# Editing a nanobody against ribonuclease VapC

The target is ribonuclease VapC from Actinomycetota: MGAVALDASVLIGLLGAGDAHHSRAITELRARAAREDRLLLVASAYAEVLVGPMRRGHEGIVDGFVRDSRTEVVPVDAELARSAARLRARHRSLRLPDALVLACAHRHEAELLTFDDRLRRIARECRA

The starting nanobody, numbered sequentially rather than by an antibody scheme: EVQLQASGGGLVQAGGSLRLSCAASRSISDFFYMGWYRQAPGKQRELVASIFLGVLKYYPDSVKGRFAISRDNAENTVYLQMNSLKPEDTAVYYCNTFVSLAGQFWGQGTQVTVSS

The two are predicted to dock like this:
């Protein structure tokens, strides 16, 4: 059993029927749920994921998934925000929402699950 | 587009069992969510079983231990096994799915009547 920090791209891929990543998102999340991995979703990414469903009145199904998968919505406290700022300061191309996800992964020693190749590459560079 | 057909309802004595089926018009292997709901006359529709990603099952306390959701990918069918039925379980039962959050699909209901 391990910890996995979810980037918004994974859940957004899950939510879009025509999304290029839909089947991949199903497969990846099923595998981690079956292993009973601890799933982490920083609050900023949770907000990102909810925008589309809220426009359609389907936010309840997202919250049902969060509840049933026991996904922890991780609040952005000052320490996490400072860690994210440090990451962004060192990596000019790292946007603040991505920096918060990466900071969450670092704090919890979690695997980063993302479909964004650039974020994955930066995450690899930050392991030192 | 997904079409769902719920079946298997009927009349049963209290303490009995029924298995409901929800057949999908296509493969269910990549469905995000499937759920069973019921609605008794004059009451709101309520969730009685759900499954996310084909593995994360949920039951409310009113049916936990008596109802079981399962799926058969080869038959594109989700089942609701209902045991130890009570008159309070009398309702029209519906299934639904979200393949993704873009599309919600409902099946036609099937009547379950539990007599004392």
């Amino acid at each position: 059993m391990g910890a996995v920090a979810l980037d918004a791209s994974v859940l957004i891929g899950l939510l879009g029927a025509g999304d290029a990543h839909h089947s991949r998102a199903i497969t990846e999340l099923r595998a981690r749920a079956a292993r009973e991995d601890r799933l982490l979703l920083v609050a900023s990414a949770y907000a990102e994921v909810l925008v589309g469903p809220m426009r359609r009145g389907h936010e309840g199904i997202v919250d049902g998934f969060v509840r049933d998968s026991r996904t922890e919505v991780v609040p952005v406290d000052a320490e996490l925000a400072r860690s994210a700022a440090r990451l962004r300061a060192r990596h000019r191309s790292l946007r603040l929402p991505d920096a918060l996800v990466l900071a969450c992964a670092h704090r919890h020693e979690a695997e980063l699950l993302t479909f964004d190749d650039r974020l994955r590459r930066i995450a690899r560079e930050c392991r030192a | 587009e997904v079409q769902l057909q719920a079946s298997g309802g009927g009349l049963v004595q209290a303490g009995g069992s029924l298995r409901l089926s929800c057949a999908a018009s296509r493969s269910i292997s990549d469905f995000f969510y499937m759920g069973w709901y019921r609605q008794a006359p004059g009451k709101q529709r309520e969730l009685v079983a759900s499954i996310f990603l084909g593995v994360l099952k949920y039951y409310p306390d009113s049916v936990k231990g008596r109802f079981a959701i399962s799926r058969d990918n080869a038959e594109n069918t989700v089942y609701l096994q209902m045991n130890s039925l009570k008159p309070e379980d009398t309702a029209v039962y519906y299934c639904n799915t979200f393949v993704s959050l873009a599309g919600q699909f409902w099946g036609q209901g099937t009547q379950v009547t539990v007599s004392s």

All structures and outcomes here are computed predictions, untested by experiment.

## Around the target's L15 and H22

Which is predicted to bind more strongly, the starting design or a candidate with Y to S at position 33, V to I at 99 and L to I at 101? Y33 and L101 lie against target I61, L101 also meets target L15 and P53, and V99 hydrogen-bonds through its backbone to target H22.

Result: The starting design is predicted to bind more strongly and remains the working design. S33 hydrogen-bonds to target D68, but the binder shifts, I101 loses its packing and the bonds to target H22 disappear, probably outweighing that gain.

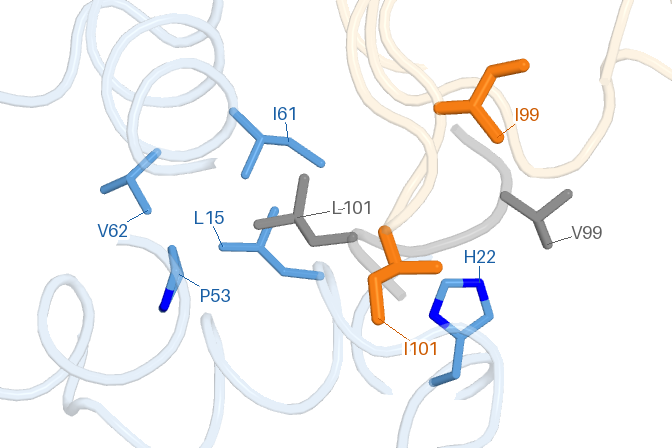
L to I at 101 and V to I at 99 near target L15, H22 and I61, with old side chains gray, new ones orange and target residues blue. Each close-up shows one of several predicted models, with close polar atoms joined by dashes; the description keeps to bonds found in a majority of the models.

What happens to predicted affinity with S to N at position 50, L to M at 56 and S to A at 100? S50 grazes target D68, L56 contacts target A33, F65 and S69, and S100 hydrogen-bonds to the target backbone at L15 and A17.

Result: Predicted affinity falls sharply. N50 bonds to target D68 and M56 keeps leucine's partners, but A100 lacks serine's hydroxyl bonds. Lost packing elsewhere, on target L15 and F65, may contribute.

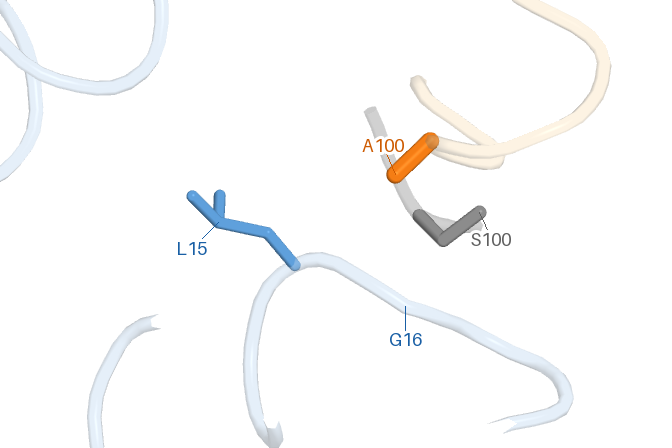
S to A at 100 beside target L15 and G16, with the old binder laid onto the new pose.

Is the binder improved by S to D at position 29, S to V at 50 and V to R at 99? The backbones of S29 and V99 bond to target R30 and H22 respectively, while S50 skims target D68.

Result: It appears not; predicted binding is far worse. The candidate has no reliable placement, so contacts cannot explain why.

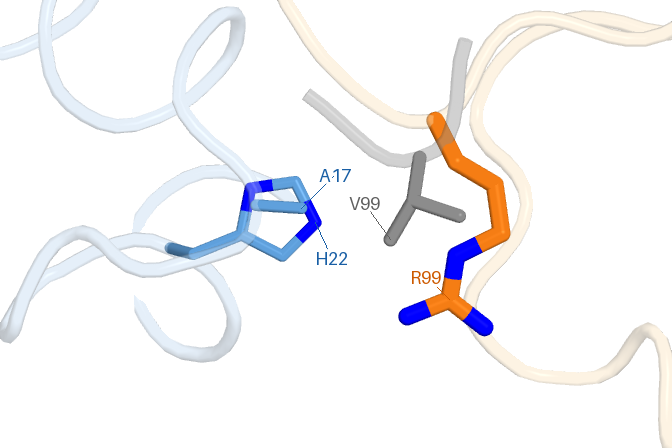
V to R at 99 near target A17 and H22.

## The target's helix from I61 to S69

Does predicted binding rise with F to W at position 52, Y to A at 58 and L to V at 101? F52 covers target I61, G64, F65 and D68, Y58 brushes target R67 and D68, and L101 contacts target L15, P53 and I61.

Result: It does, by prediction, and this becomes the working design. W52 keeps phenylalanine's partners and adds a hydrogen bond to target D68, which A58 and S50 also engage. Tryptophan's ring NH plausibly suits this acidic edge of a hydrophobic patch, offsetting V101's reduced contact, though no edit is tested alone.

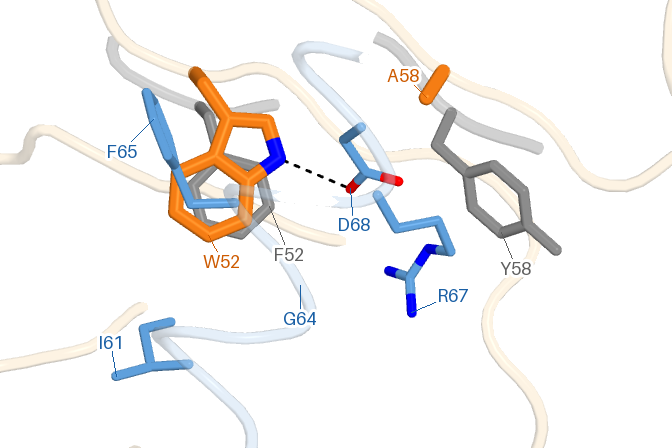
F to W at 52 and Y to A at 58 against target I61, F65 and D68.

Which is expected to bind more strongly, the working design or one with D to I at position 30, F to N at 32 and L to Y at 53? D30 grazes target H22, F32 nestles among target L14, L15, I26 and I61, and L53 meets target I26, L29 and R30.

Result: The working design is predicted to be far stronger. I30 finds no lasting partner, while N32 and Y53 hydrogen-bond to the target backbone. Those bonds probably cannot replace the nonpolar surface F32 buries.

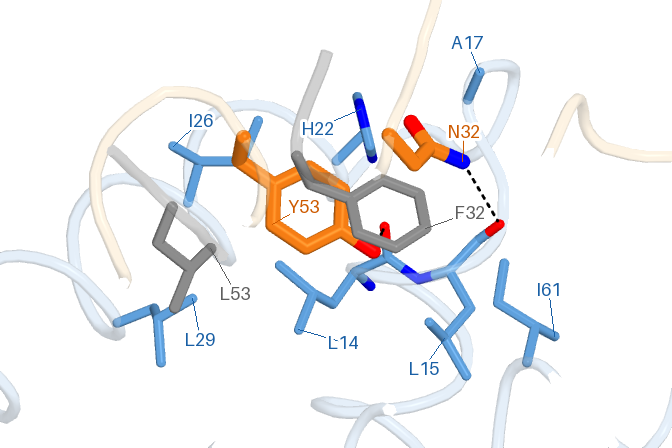
L to Y at 53 and F to N at 32 among target L14, L15, I26 and L29.

What happens to modelled affinity with D to G at position 30, W to Y at 52 and L to N at 53? D30 skims target H22, W52 spans target I61 to D68, and L53 contacts target I26, L29 and R30.

Result: Predicted affinity drops steeply, and no dependable pose emerges. Polar asparagine may be a poor fit for leucine's greasy site.

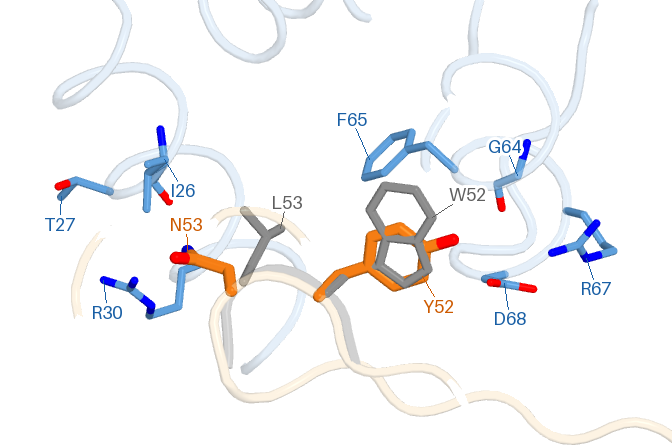
W to Y at 52 and L to N at 53, laid onto the earlier pose near target I26, R30, F65 and D68.

Is the binder improved by Y to W at position 33, A to E at 58 and G to D at 103? Y33 rests on target I61, A58 rests on target D68, and G103 brushes target H58.

Result: It appears not; predicted binding worsens. W33 makes no consistent contact and D103 only skims target A17. E58 places a negative charge beside target D68, so repulsion is a likely cost.

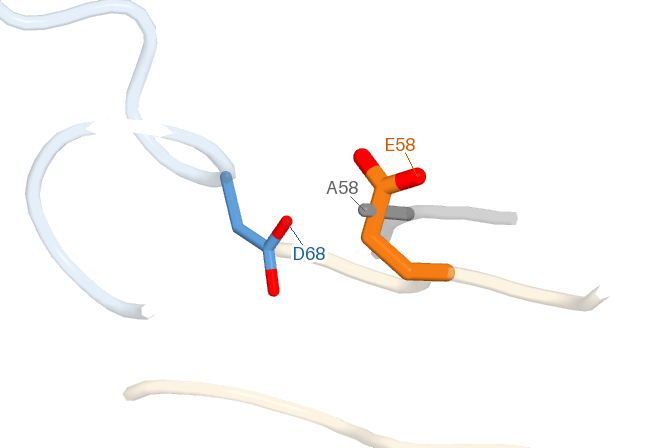
A to E at 58 beside target D68.

Does computed binding rise with L to Y at position 53, A to L at 58 and V to P at 101? L53 meets target I26, L29 and R30, A58 meets target D68, and V101 grazes target R56 and H58.

Result: It doesn't; predicted binding falls. The binder shifts, L58 spreads onto target F65 and S69, and P101 hardly engages. Y53 reaches target L14 while F32 loses target L14, L15 and I26, suggesting the two rings compete for room.

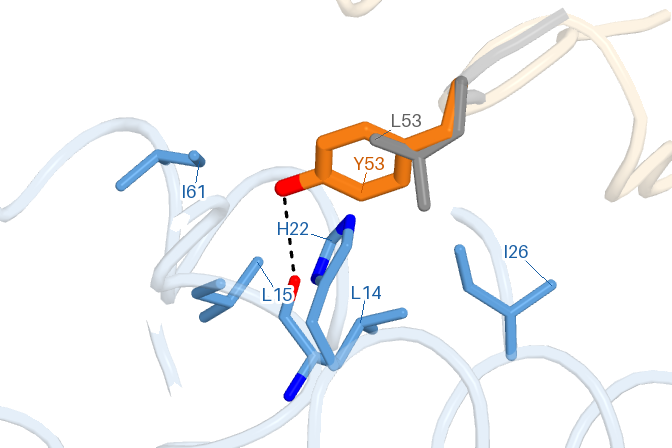
L to Y at 53 near target L14, H22 and I26, with the old binder laid onto the new pose.

Which is predicted to bind more strongly, the working design or one with S to D at position 29, L to I at 56 and A to D at 102? S29 now has no stable partner, L56 contacts target A33 and S69, and A102 skims target H58.

Result: The candidate appears stronger in the prediction and becomes the working design. D29 bonds through its backbone to target R30, I56 adds target D68, and D102 forms a salt bridge with target R56. The charge pairing plausibly helps, though the three edits share the credit.

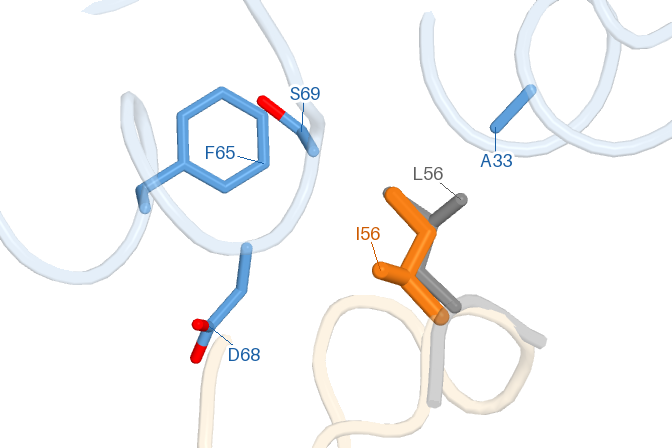
L to I at 56 among target A33, F65, D68 and S69.

## CDR3 and the target's A17 loop

What happens to computed affinity with I to V at position 28, V to L at 99 and S to G at 100? I28 has no regular partner, V99 makes a backbone hydrogen bond with target A17, and S100 grazes target L15 to A17.

Result: Predicted affinity falls. V28 stays unengaged, and L99 and G100 merely brush the target. Losing position 99's backbone bond, along with D30's bond to target H22, may be responsible.

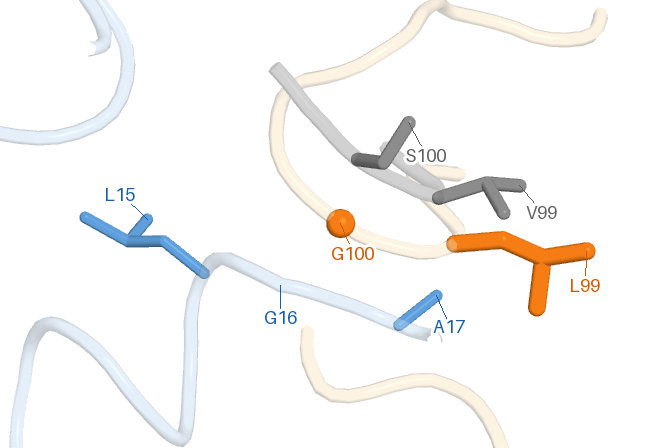
S to G at 100 and V to L at 99 beside target L15, G16 and A17.

Is the binder improved by L to W at position 53, F to L at 98 and G to D at 103? L53 sits among target I26, L29, R30 and F65, F98 contacts target L15 and I61, and G103 skims target H58.

Result: It appears not; predicted binding is much worse. L98 keeps only target I61, and D103 has no steady partner. W53 moves onto target L14 and H22 as F32 and D30 lose their hold there, which suggests crowding.

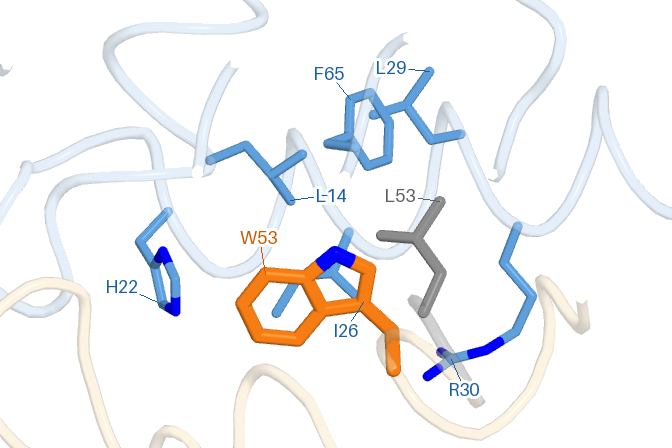
L to W at 53 among target L14, H22, I26 and F65.

Does modelled binding rise with F to L at position 31, I to K at 56 and F to M at 98? F31 grazes target I26, I56 meets target A33, D68 and S69, and F98 meets target L15 and I61.

Result: It doesn't; predicted binding declines. L31 only brushes target R30, and M98 keeps just target I61. K56 brings a positive charge near target R70, probably an unfavorable pairing.

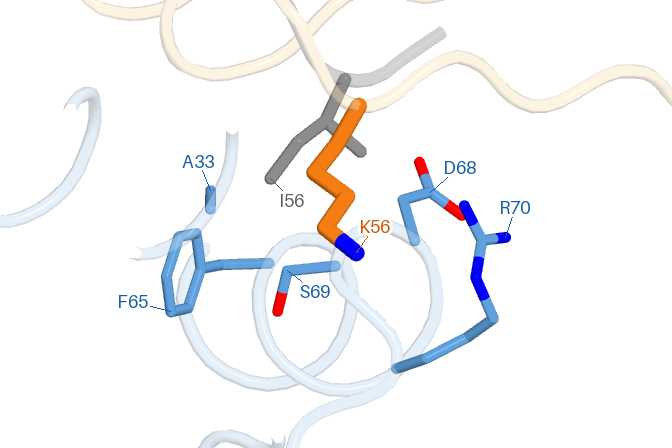
I to K at 56 near target A33, S69 and R70.

Which is expected to bind more strongly, the working design or one with F to L at position 98, S to G at 100 and G to D at 103? F98 contacts target L15 and I61, while S100 and G103 graze the target's A17 loop and H58 respectively.

Result: The candidate is predicted to be stronger and becomes the working design. L98 retains target I61, G100 stays in light contact, and D103 and V99 settle against target A17. Glycine's flexibility may help seat CDR3, but each edit also appears in a lower-ranked candidate, so context seems to matter.

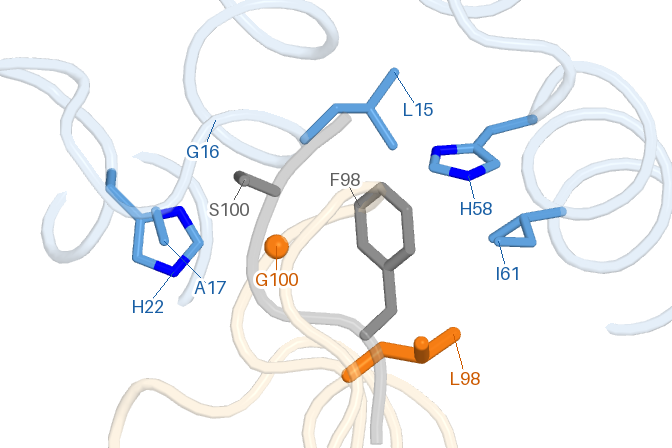
S to G at 100 and F to L at 98 near target L15, A17 and I61.

## The hydrophobic patch at the target's L14 and F65

What happens to predicted affinity with W to H at position 52, L to Q at 53 and D to L at 103? W52 spans target I61 to D68, L53 now meets target L14, L29 and F65, and D103 touches target A17.

Result: Predicted affinity plunges, leaving no trustworthy pose. Making both CDR2 residues more polar probably weakens the hydrophobic core.

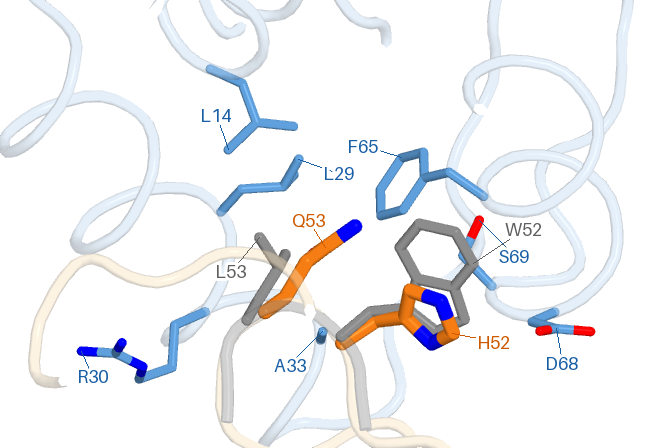
L to Q at 53 and W to H at 52, laid onto the earlier pose near target L14, L29, F65 and D68.

Is the binder improved by F to V at position 32, W to Q at 52 and L to Y at 53? All three contact target F65, with F32 also on target L14 and L15, and W52 bonded to target D68.

Result: It appears not; predicted binding is far weaker. V32 loses target L15, Q52 keeps only target F65, and Y53 trades that residue for packing on target R30. Less buried hydrophobic surface is the likely cause.

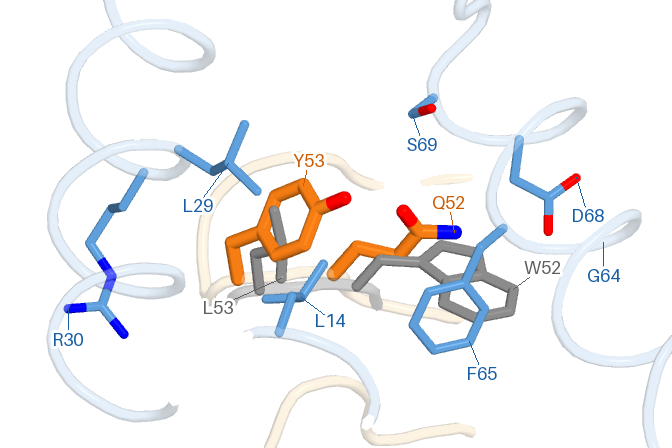
L to Y at 53 and W to Q at 52 near target L14, R30, F65 and D68.

Does computed binding rise with D to E at position 30, F to R at 32 and L to F at 98? D30 holds target H22 and S23, F32 contacts target L14, L15 and F65, and L98 meets target I61.

Result: It doesn't; predicted binding drops. F98 regains target L15, but E30 disengages. R32 hydrogen-bonds to target L14 and H22 while giving up target L15 and F65, probably a poor exchange in a nonpolar site.

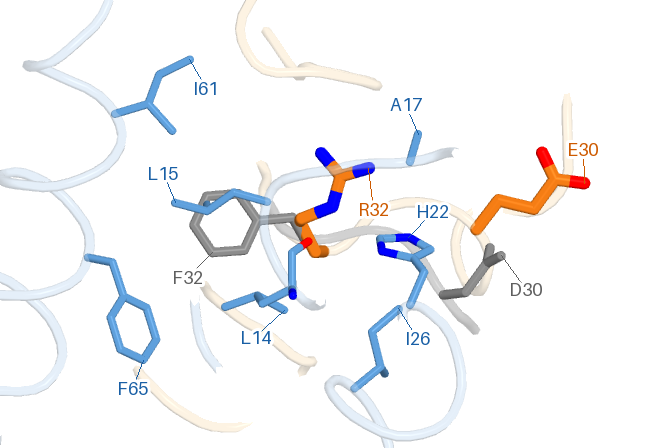
F to R at 32 and D to E at 30 near target L14, H22 and F65.

Which is predicted to bind more strongly, the working design or one with W to F at position 52, L to W at 53 and I to S at 56? W52 spans target I61 to D68, L53 meets target L14, L29 and F65, and I56 meets target A33, D68 and S69.

Result: The working design is predicted to be much stronger. W53 reaches additional residues, including target L39, but F52 loses target I61, G64 and the bond to D68, and S56 scarcely makes contact. Those losses apparently dominate.

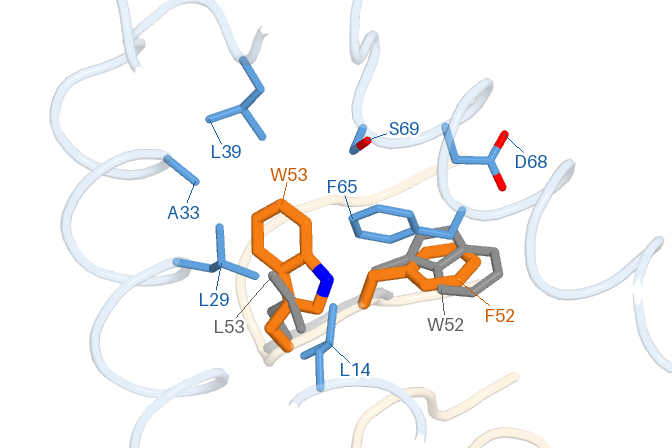
L to W at 53 and W to F at 52 among target L29, L39, F65 and D68.

## What the target wants from a binder

The best design carries D29, W52, I56, A58, L98, G100, V101, D102 and D103, and is predicted to bind far better than the start, with a confidently modelled interface: EVQLQASGGGLVQAGGSLRLSCAASRSIDDFFYMGWYRQAPGKQRELVASIWLGVIKAYPDSVKGRFAISRDNAENTVYLQMNSLKPEDTAVYYCNTLVGVDDQFWGQGTQVTVSS

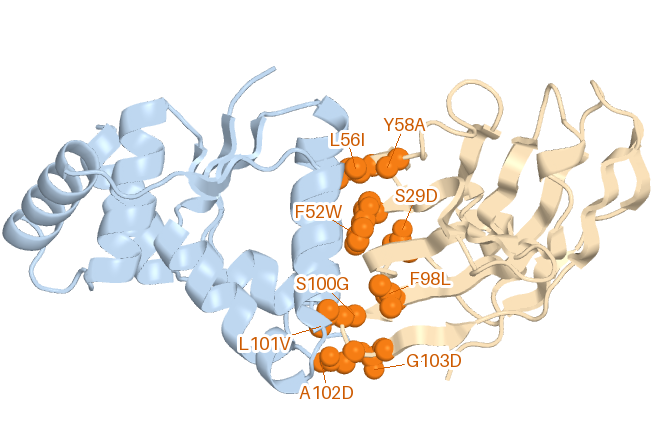
The whole final complex, with the target pale blue, the binder pale orange and side chains that differ from the start as orange spheres.

The predictions favor a hydrophobic core of binder F32, W52 and L53 around target F65, with tryptophan also bonding to target D68. Nonpolar I56, L98 and V101 and a small A58 extend that core. At the rim they favor binder D102 opposite target R56, and backbone hydrogen bonds from binder D29, D30, V99 and V101 to target R30, H22 and L15.

They disfavor smaller or polar replacements at binder positions 32 and 52, aromatic or polar residues at 53, an acid at 58 and a base at 56. Since edits always come in threes, each preference remains an inference.